# Mutating an antibody against a nucleotidyltransferase family protein

The target is a nucleotidyltransferase family protein from Actinomycetota.

Target sequence: MALRLVVDREEIARVCRSRGVKHMRVFGSATGDRFDASRSDVDLLVEFEPGVVDLFDAYFGLKEDLELLFGRQVDLVMADAVRNPYFRAGALATAEELYAA

Starting antibody Fv, with VH and VL each numbered sequentially: VH: EVKLEESGGGLVQAGGSMKLSCVASGFDFSKKGMNWVRQSPEKGLEWVAEIQSKRLNYATHYAESVKGRFSISRDDSRSTVYLQMNNLRAEDTGIYYCTRNRFGSPGGFDYWGQGTSVTVSS VL: DIVLTQSPASLAVSPGQRATISCRPSESIIKEIFDMLNWFQQKPGQPPKLLIYAANYLASGVPARFTGSGSGTDFSLNIHPMEEDDIAMYFCQQDLNFPYTFGGGTKLEIK

Computed backbone of the complex, before any changes:
């Protein structure tokens, strides 16, 4: 179980602070007790602090850092860039918080 | 200092084979995707192949023009990426550059080697 | 494949003036909020050097007189003020989708 066994909330917090993350949540198949370790991807919903200077570097650097921590591919979705209101509401409703600044 | 150094180029007859090497230093090689990009006067810059980092399971991708003939591989313990080129054609002639992704798969080619020249004679 | 059309093929600019190079992808190259277009400079006998990533982010060590702009399918590299050190070939490149592709290049000269 990557999220339960591999991922330390303190390590996630360190990475998130270094990249200027305001809020980050896990959603989709990786949420809750039924996370299937045989599944390859972790879906994350992320929001960055408004003061981040190089958002491109922050986004891809965060993805890289988290892939190292989780030991698997990470799909980062920017919460404030999602345009489909039904997808956005559904993702927020099922999401579990991993980090808040 | 990030450094990439290609070797193994030269003259080869059409239908022949050649293996290029690129030795990296100055960064954690295992965390970066690596690429080969070639350049010729006729075609300009042309991406050839990518091998992704260990955390992305060393996934490989090829330009259609080389698929089935070229094979990219890496040895993280030697900080080296390779390009095995088989069944070479005249249109494979060019300077072959080793370059890295800024991040895993995407993010631009931020460091390049000096290139190694490959000439395929008919 | 995403085709990148650069224009002009050749450009001569007086020192101190503005050089503008265009790149037009055959389709939109957006990932999330980022336009996945890079700009490279290549001087004779040297490998390409990254100038701009994600359309408008300046690579480390690149002078501020280089600026990138545009979105979707219409991108520009601007050099102002033009200096003799800027004589080179310039290439755009997309890294949204495989195969990664390059523009045909623009030769920049002093007028």
């Amino acid at each position: 179980m990557a999220l339960r066994l591999v991922v330390d909330r303190e390590e996630i917090a360190r990475v998130c602070r270094s990249r200027g993350v305001k809020h980050m949540r896990v959603f989709g198949s990786a949420t809750g007790d039924r996370f299937d370790a045989s599944r390859s991807d972790v879906d994350l919903l992320v929001e960055f602090e408004p003061g981040v200077v190089d958002l491109f570097d922050a986004y891809f650097g965060l993805k890289e850092d988290l892939e190292l921590l989780f030991g698997r591919q990470v799909d980062l979705v920017m919460a404030d860039a999602v345009r489909n209101p039904y997808f956005r509401a559904g993702a927020l409703a099922t999401a579990e918080e991993l980090y808040a600044a | 200092e990030v450094k990439l150094e290609e070797s193994g180029g030269g003259l080869v007859q059409a239908g022949g084979s050649m293996k290029l090497s690129c030795v990296a230093s100055g960064f954690d090689f295992s965390k970066k995707g690596m690429n080969w990009v070639r350049q010729s006067p006729e075609k300009g810059l042309e991406w050839v192949a990518e091998i992704q980092s260990k955390r992305l399971n060393y996934a490989t991708h090829y330009a259609e023009s080389v698929k089935g003939r070229f094979s990219i591989s890496r040895d993280d313990s030697r900080s080296t990426v390779y390009l095995q080129m088989n069944n070479l054609r005249a249109e494979d002639t060019g300077i072959y550059y080793c370059t890295r992704n800024r991040f895993g798969s995407p993010g631009g080619f931020d460091y390049w080697g000096q290139g190694t020249s490959v000439t395929v004679s008919s | 494949d995403i085709v990148l059309t650069q224009s002009p093929a050749s450009l001569a600019v007086s020192p101190g003036q503005r050089a503008t190079i265009s790149c037009r992808p055959s389709e939109s190259i957006i990932k999330e909020i980022f336009d996945m277009l890079n700009w490279f400079q290549q001087k004779p006998g040297q490998p390409p050097k990254l100038l701009i990533y994600a359309a408008n982010y300046l690579a480390s060590g690149v002078p501020a007189r280089f600026t990138g702009s545009g979105s979707g399918t219409d991108f520009s590299l601007n050099i102002h003020p033009m200096e003799e050190d800027d004589i080179a070939m310039y290439f755009c490149q997309q890294d949204l989708n495989f195969p990664y592709t390059f523009g045909g290049g623009t030769k920049l000269e002093i007028k």

Every structure and binding outcome here is predicted rather than measured.

## Step 1: VL A54Y

Q: VL Ala54, in CDR-L2, sits against the target's Phe56. What happens when it becomes tyrosine?

A: The modelled interaction gets much weaker, and no reliable pose emerges. There is probably room for a methyl group here but not a ring. The starting design remains the reference.

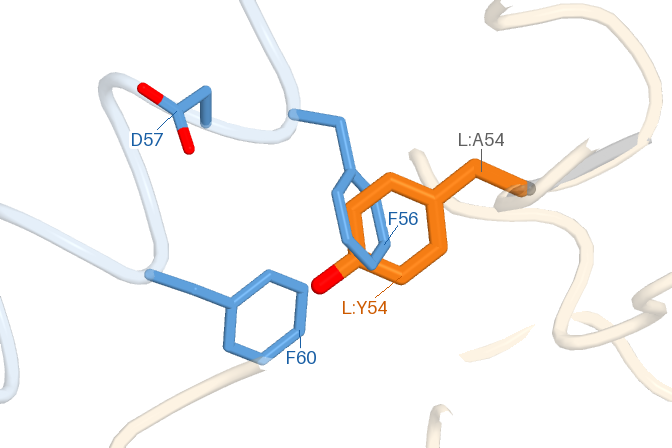
VL A54Y overlaid on the earlier pose near target Phe56, Asp57 and Phe60, with the old side chain gray, the new one orange and target residues blue. Dashes in these pictures mark polar contacts in a single prediction; the text goes by what most predictions agree on, which may be fewer bonds.

## Step 2: VH G104S

Q: The backbone of VH Gly104, in CDR-H3, hydrogen-bonds to target Glu64. What does serine do here?

A: The modelled interface is about as good as before. Serine keeps the backbone bond and adds its own to Glu64, but an exposed hydrogen bond may gain little over one to water. Glycine stays.

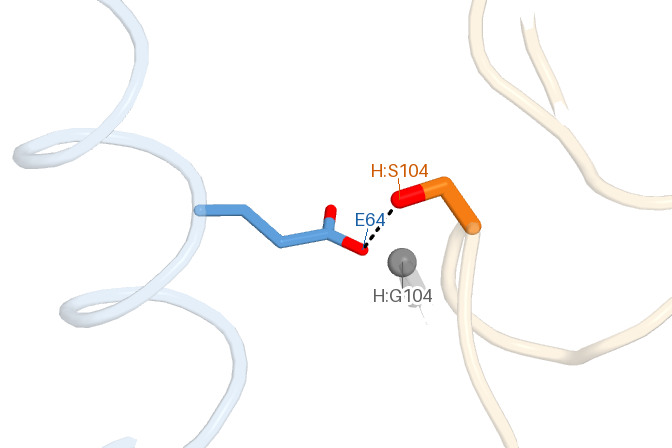
VH G104S beside target Glu64.

## Step 3: VH L56K

Q: In CDR-H2, VH Leu56 rests on target Gln73. How does lysine compare?

A: The swap is predicted to be harmless but no help, and is not kept. Lysine forms a salt bridge with target Glu67 yet lies near the target's positive Lys63, while VH Arg55 loses its bridge to target Glu64. These effects may cancel.

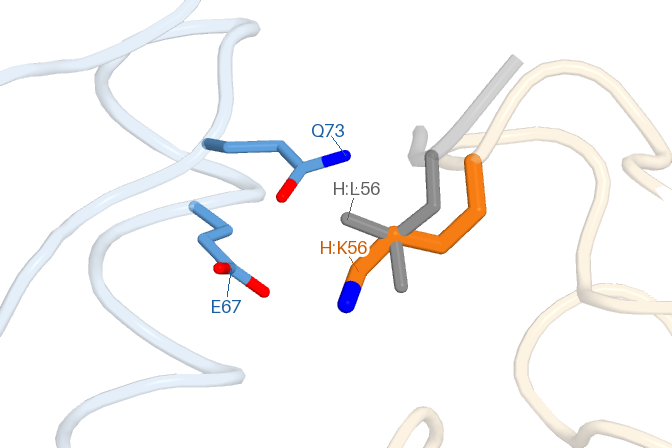
VH L56K with target Glu67 and Gln73.

## Step 4: VL F34Y

Q: VL Phe34, in CDR-L1, nestles among target Leu55, Phe56, Tyr59 and Phe60. What follows from adding a hydroxyl?

A: This is computed to be highly unfavorable, leaving no trustworthy pose. A snug, oily site likely offers the hydroxyl neither space nor a partner, so phenylalanine stays.

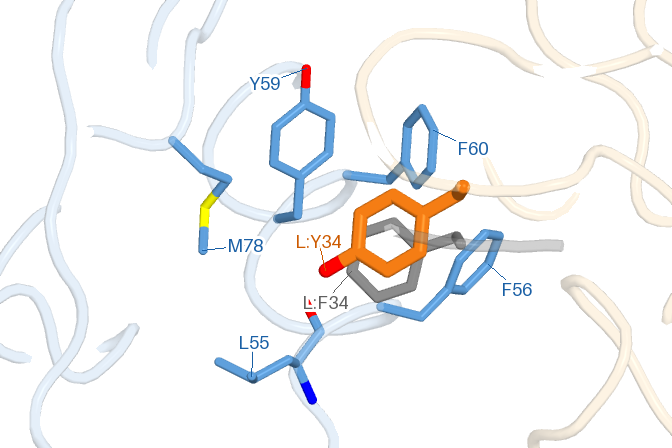
VL F34Y among target Leu55, Phe56, Tyr59, Phe60 and Met78.

## Step 5: VH P106Y

Q: VH Pro106, in CDR-H3, has no consistent contact with the target. How does tyrosine fare?

A: The modelled interface improves, and this becomes the reference. Tyrosine only grazes target Phe60, and VH Arg55 stops packing on target Glu67, so contacts hardly explain the gain. Removing proline may let the loop settle differently.

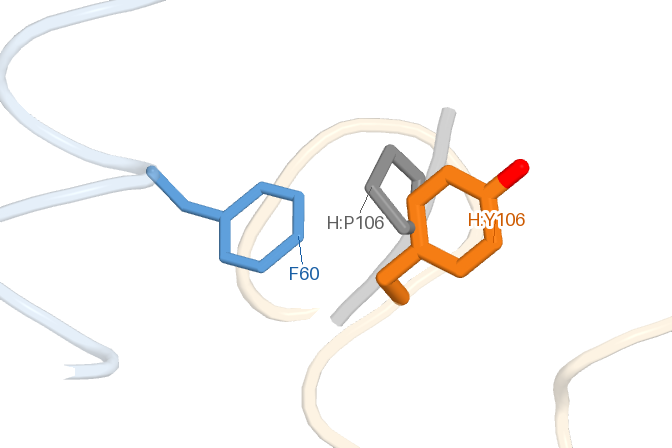
VH P106Y near target Phe60.

## Step 6: VH R55Q + VH F103N + VH G107S + VL Y57W

Q: VH Arg55 pairs with target Glu64 and Glu67, and VH Phe103 covers target Phe56, Asp57, Phe60, Gly61 and Glu64. VH Gly107 skims target Phe56, while VL Tyr57 lies on target Asp54 and Phe56. What if all four change?

A: The set is expected to reduce affinity and is dropped. VH Asn103 hydrogen-bonds to Asp57 but packs only on Phe60. VH Ser107 meets Phe56, VL Trp57 leaves it, and VL Phe34 loses Phe60. Thinner coverage of the target's aromatic rings may be responsible, though no mutation can be singled out.

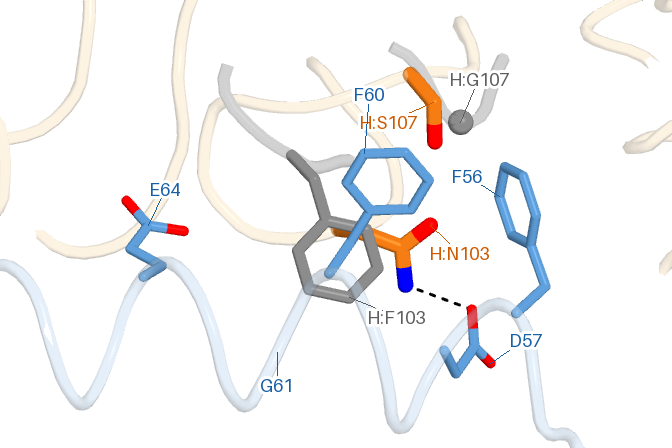
VH F103N + VH G107S with target Phe56, Asp57, Phe60, Gly61 and Glu64.

## Step 7: VL E32D

Q: VL Glu32, in CDR-L1, leans on target Tyr59. Does shortening it matter?

A: Predicted binding is essentially unchanged, so the reference stands. Aspartate adds a hydrogen bond to Tyr59, perhaps offset by VL Tyr53 no longer packing on target Asp54.

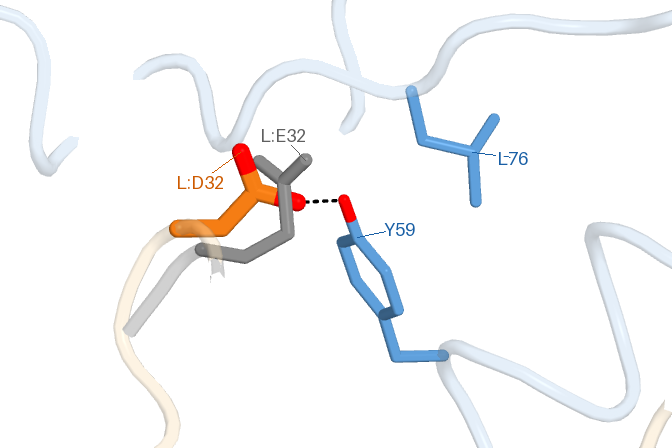
VL E32D beside target Tyr59 and Leu76.

## Step 8: VH L56K

Q: With VH Tyr106 in place, VH Leu56 has no lasting target contact. What does lysine do in this setting?

A: Again the modelled interaction holds level, and leucine stays. The salt bridge to target Glu67 returns, but the cost of shedding water from both charges may absorb its benefit.

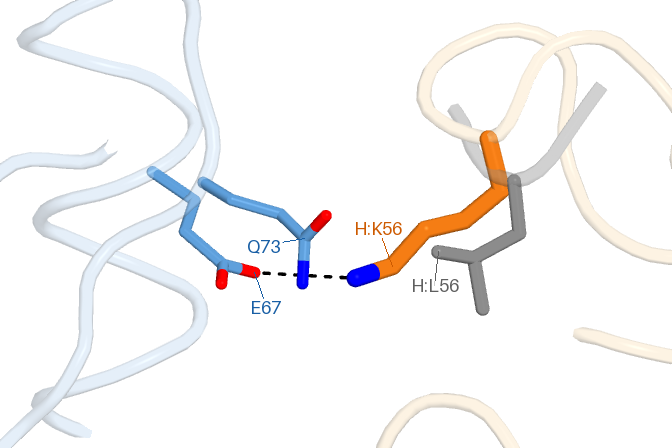
VH L56K near target Glu67 and Gln73.

## Step 9: VH R102T + VH F103L + VH G104Q + VL Y53L

Q: VH Arg102 forms a salt bridge with target Asp57, next to the broadly packed VH Phe103 and the backbone bond from VH Gly104. VL Tyr53, a framework residue, hydrogen-bonds to target Asp54 and packs on Phe56. What comes of replacing them together?

A: The modelled interface deteriorates sharply, and the set is discarded. VH Thr102 and VL Leu53 both lose touch with the target, and VH Leu103 holds only Phe60, although VH Gln104 keeps the backbone bond to target Glu64. Leaving both aspartates without these partners is a plausible cause.

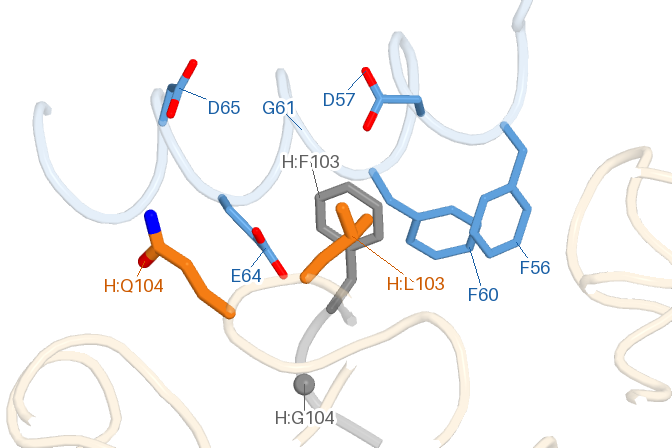
VH F103L + VH G104Q with target Phe56, Asp57, Phe60, Gly61, Glu64 and Asp65.

## Step 10: VH F103I

Q: VH Phe103 spans the target helix from Phe56 to Glu64. What happens with isoleucine alone?

A: The change is predicted to be harmless, with no gain, and is not carried forward. Isoleucine packs on target Asp57 and Phe60, VL Met36 gains contact with Phe60, and VH Arg55 loses its bridge to target Glu67. A branched hydrophobic side chain apparently serves as well as the ring.

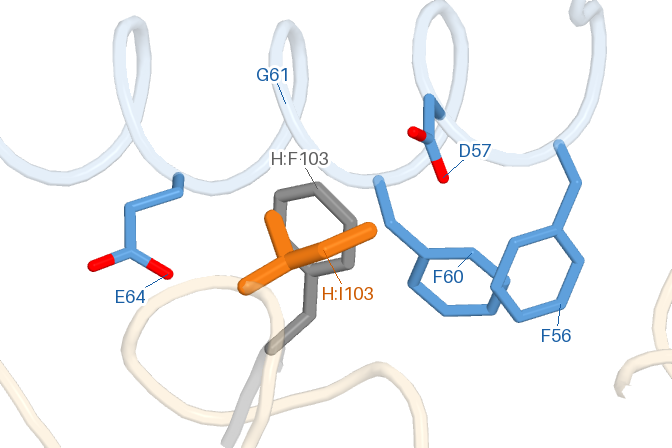
VH F103I against target Phe56, Asp57, Phe60, Gly61 and Glu64.

## Step 11: VH F103Y + VH G107D + VL Y53I + VL Y57Q

Q: All four original residues touch target Phe56, VH Gly107 only lightly, and both VL tyrosines also meet target Asp54. How does this combination fare?

A: The modelled interaction becomes far weaker, leaving the reference in place. VH Tyr103 hydrogen-bonds to target Asp57, but VL Ile53 loses Asp54 and VL Gln57 makes only faint contact. VH Asp107 puts a charge against Phe56, near the target's aspartates. Any of these last changes could contribute.

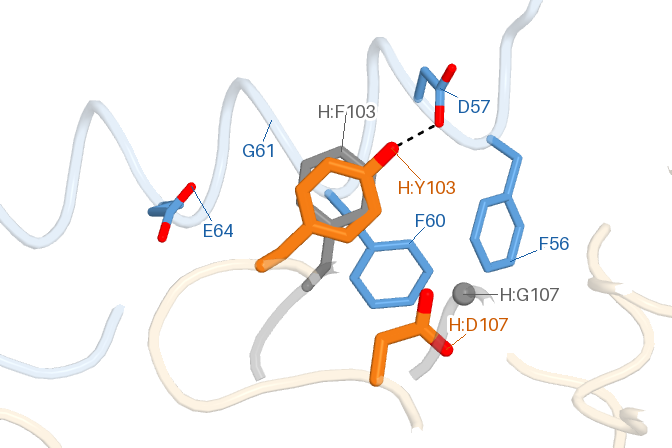
VH F103Y + VH G107D with target Phe56, Asp57, Phe60, Gly61 and Glu64.

## Step 12: VH F103L + VH G107D + VL Y53L + VL Y57I

Q: The same residues around target Asp54 and Phe56 change, now with aliphatic side chains replacing all three rings. What is the result?

A: This is computed to be unfavorable and is not kept. VL Leu53, VL Ile57 and VH Asp107 all touch Phe56, but none engages Asp54, and VH Leu103 packs only on target Asp57. Hydrophobic contact alone may not replace what the tyrosines supply, though VH Asp107 is also a suspect.

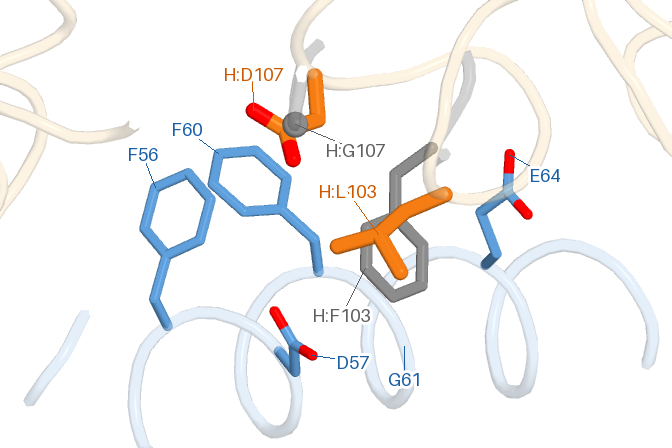
VH F103L + VH G107D with target Phe56, Asp57, Phe60, Gly61 and Glu64.

## Step 13: VH R102N + VH G104N + VL E32W + VL M36W

Q: VH Arg102 and VH Gly104 hold target Asp57 and Glu64, while VL Glu32 and VL Met36 touch target Tyr59 and Phe56. What do two asparagines and two tryptophans do?

A: They are predicted to be very harmful, and are dropped. With no dependable pose, the cause is uncertain. Crowding by tryptophan and removal of the arginine's charge are both possibilities.

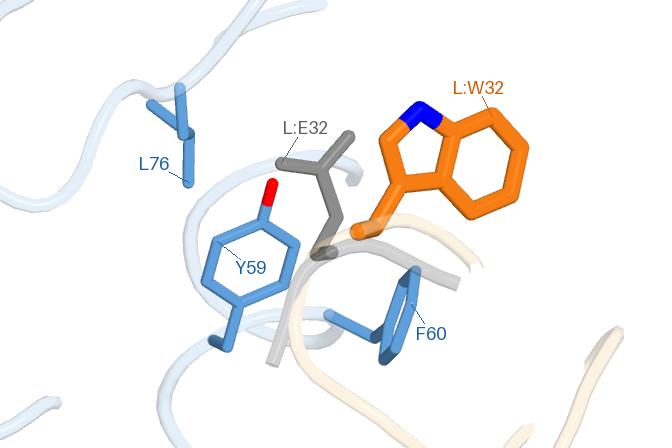
VL E32W near target Tyr59, Phe60 and Leu76.

## Step 14: VH R55Q

Q: VH Arg55, in CDR-H2, makes salt bridges with target Glu64 and Glu67. What does glutamine do on its own?

A: The modelled interaction gets stronger, giving a new reference. Glutamine packs on target Glu67 and Leu68. VH Lys32 takes over the bridge to Glu64, VH Lys31 reaches Leu68 and VH Leu56 meets Glu67, although VH Phe103 leaves target Phe56. The shorter, neutral residue may let its neighbors fit better. This suggests that step 6 suffered from its other mutations.

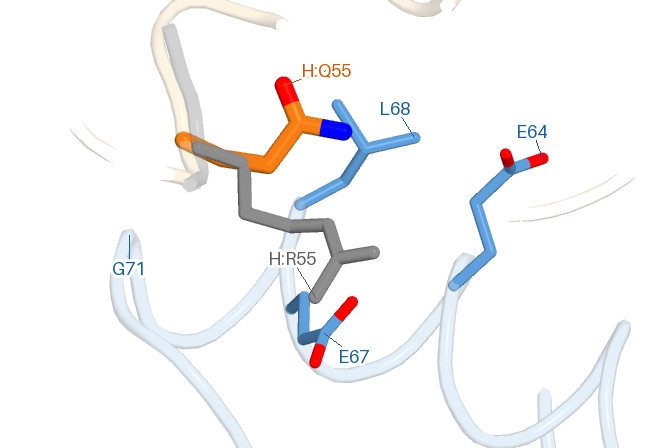
VH R55Q with target Glu64, Glu67, Leu68 and Gly71, the old binder overlaid on the new pose.

## Step 15: VL E32D

Q: VL Glu32 still packs on target Tyr59. How does aspartate compare alongside VH Gln55?

A: Expected affinity stays about the same, and the reference is retained. Aspartate hydrogen-bonds to Tyr59 and the backbone of target Met78, and packs on target Val77 and Met78. The extra contacts bring no evident benefit.

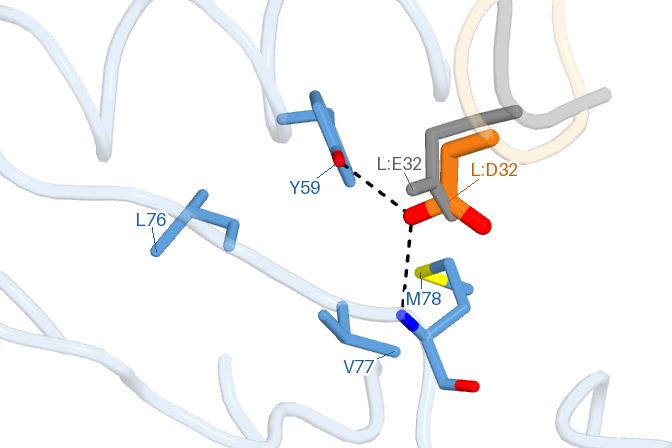
VL E32D with target Tyr59, Leu76, Val77 and Met78.

## Step 16: VH Y106W

Q: VH Tyr106 now packs on target Phe60. What does a larger ring do?

A: The mutation is computed to be neutral, so tyrosine stays. Tryptophan also packs on Phe60, suggesting that either ring suffices.

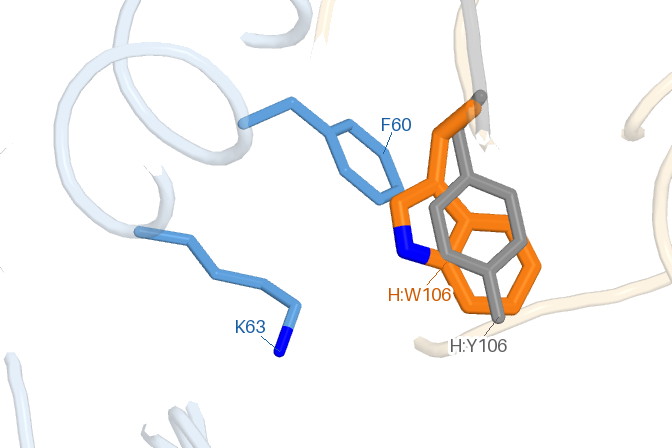
VH Y106W beside target Phe60 and Lys63.

## Step 17: VH K31Y + VH L56K + VH F103I + VL E32D

Q: VH Lys31, in CDR-H1, touches target Leu68, and VH Leu56 touches target Glu67 and Gln73. VH Phe103 lies along the target helix around Phe60, and VL Glu32 rests on target Tyr59. What happens when they change together?

A: The combination is expected to enhance affinity and becomes the reference. VH Lys56 bridges target Glu64 and Glu67, VH Ile103 packs on target Phe56, Asp57 and Phe60, and VL Asp32 bonds to Tyr59 and the target's Met78 backbone. VH Tyr31 merely brushes Glu64 and Leu68. At Glu64, VH Ser105 gains hydrogen bonds as VH Lys32 and VH Gly104 lose their links.

Three of these mutations were neutral alone and K31Y was never tested separately, so none can claim the credit. Lysine may be more useful at VH 56 once the neighboring arginine is gone.

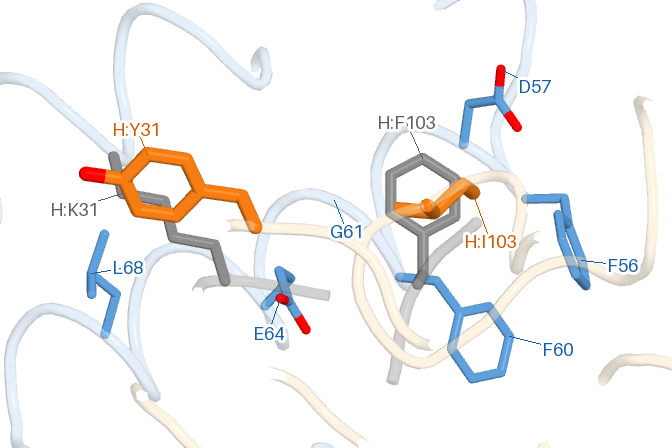
VH F103I + VH K31Y with target Phe56, Asp57, Phe60, Gly61, Glu64 and Leu68.

## The resulting design

The best design carries VH K31Y + R55Q + L56K + F103I + P106Y and VL E32D. Its interface is confidently modelled, and its predicted binding is far stronger than at the start.

Final sequence: VH: EVKLEESGGGLVQAGGSMKLSCVASGFDFSYKGMNWVRQSPEKGLEWVAEIQSKQKNYATHYAESVKGRFSISRDDSRSTVYLQMNNLRAEDTGIYYCTRNRIGSYGGFDYWGQGTSVTVSS VL: DIVLTQSPASLAVSPGQRATISCRPSESIIKDIFDMLNWFQQKPGQPPKLLIYAANYLASGVPARFTGSGSGTDFSLNIHPMEEDDIAMYFCQQDLNFPYTFGGGTKLEIK

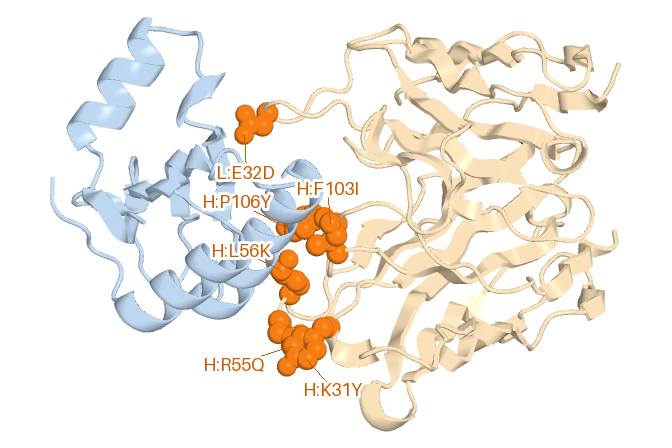
The final complex, with the target pale blue, the binder pale orange and mutated side chains as orange spheres.

## What this target wants

The predictions favor close hydrophobic packing on target Leu55, Phe56, Tyr59 and Phe60. That means phenylalanine at VL 34, a small residue at VL 54, phenylalanine or isoleucine at VH 103, and tyrosine or tryptophan at VH 106. VL Met36 adds to this packing, and VL Ile33 covers target Met78.

Around that patch, the favored design meets the target's acids with VL Tyr53 and VL Tyr57 at Asp54, VH Arg102 at Asp57, and VH Lys56, Ser105 and Tyr106 at Glu64 and Glu67. Glutamine is preferred to arginine at VH 55, beside target Leu68, and either acidic residue suits VL 32.

The clearest things to avoid are a hydroxyl on the VL 34 ring and bulk at VL 54. Replacing VH Arg102, VH Gly107 or either VL tyrosine also looks risky, though those changes were only tried in groups. An added hydrogen bond or salt bridge is not, by itself, a reason to expect tighter binding.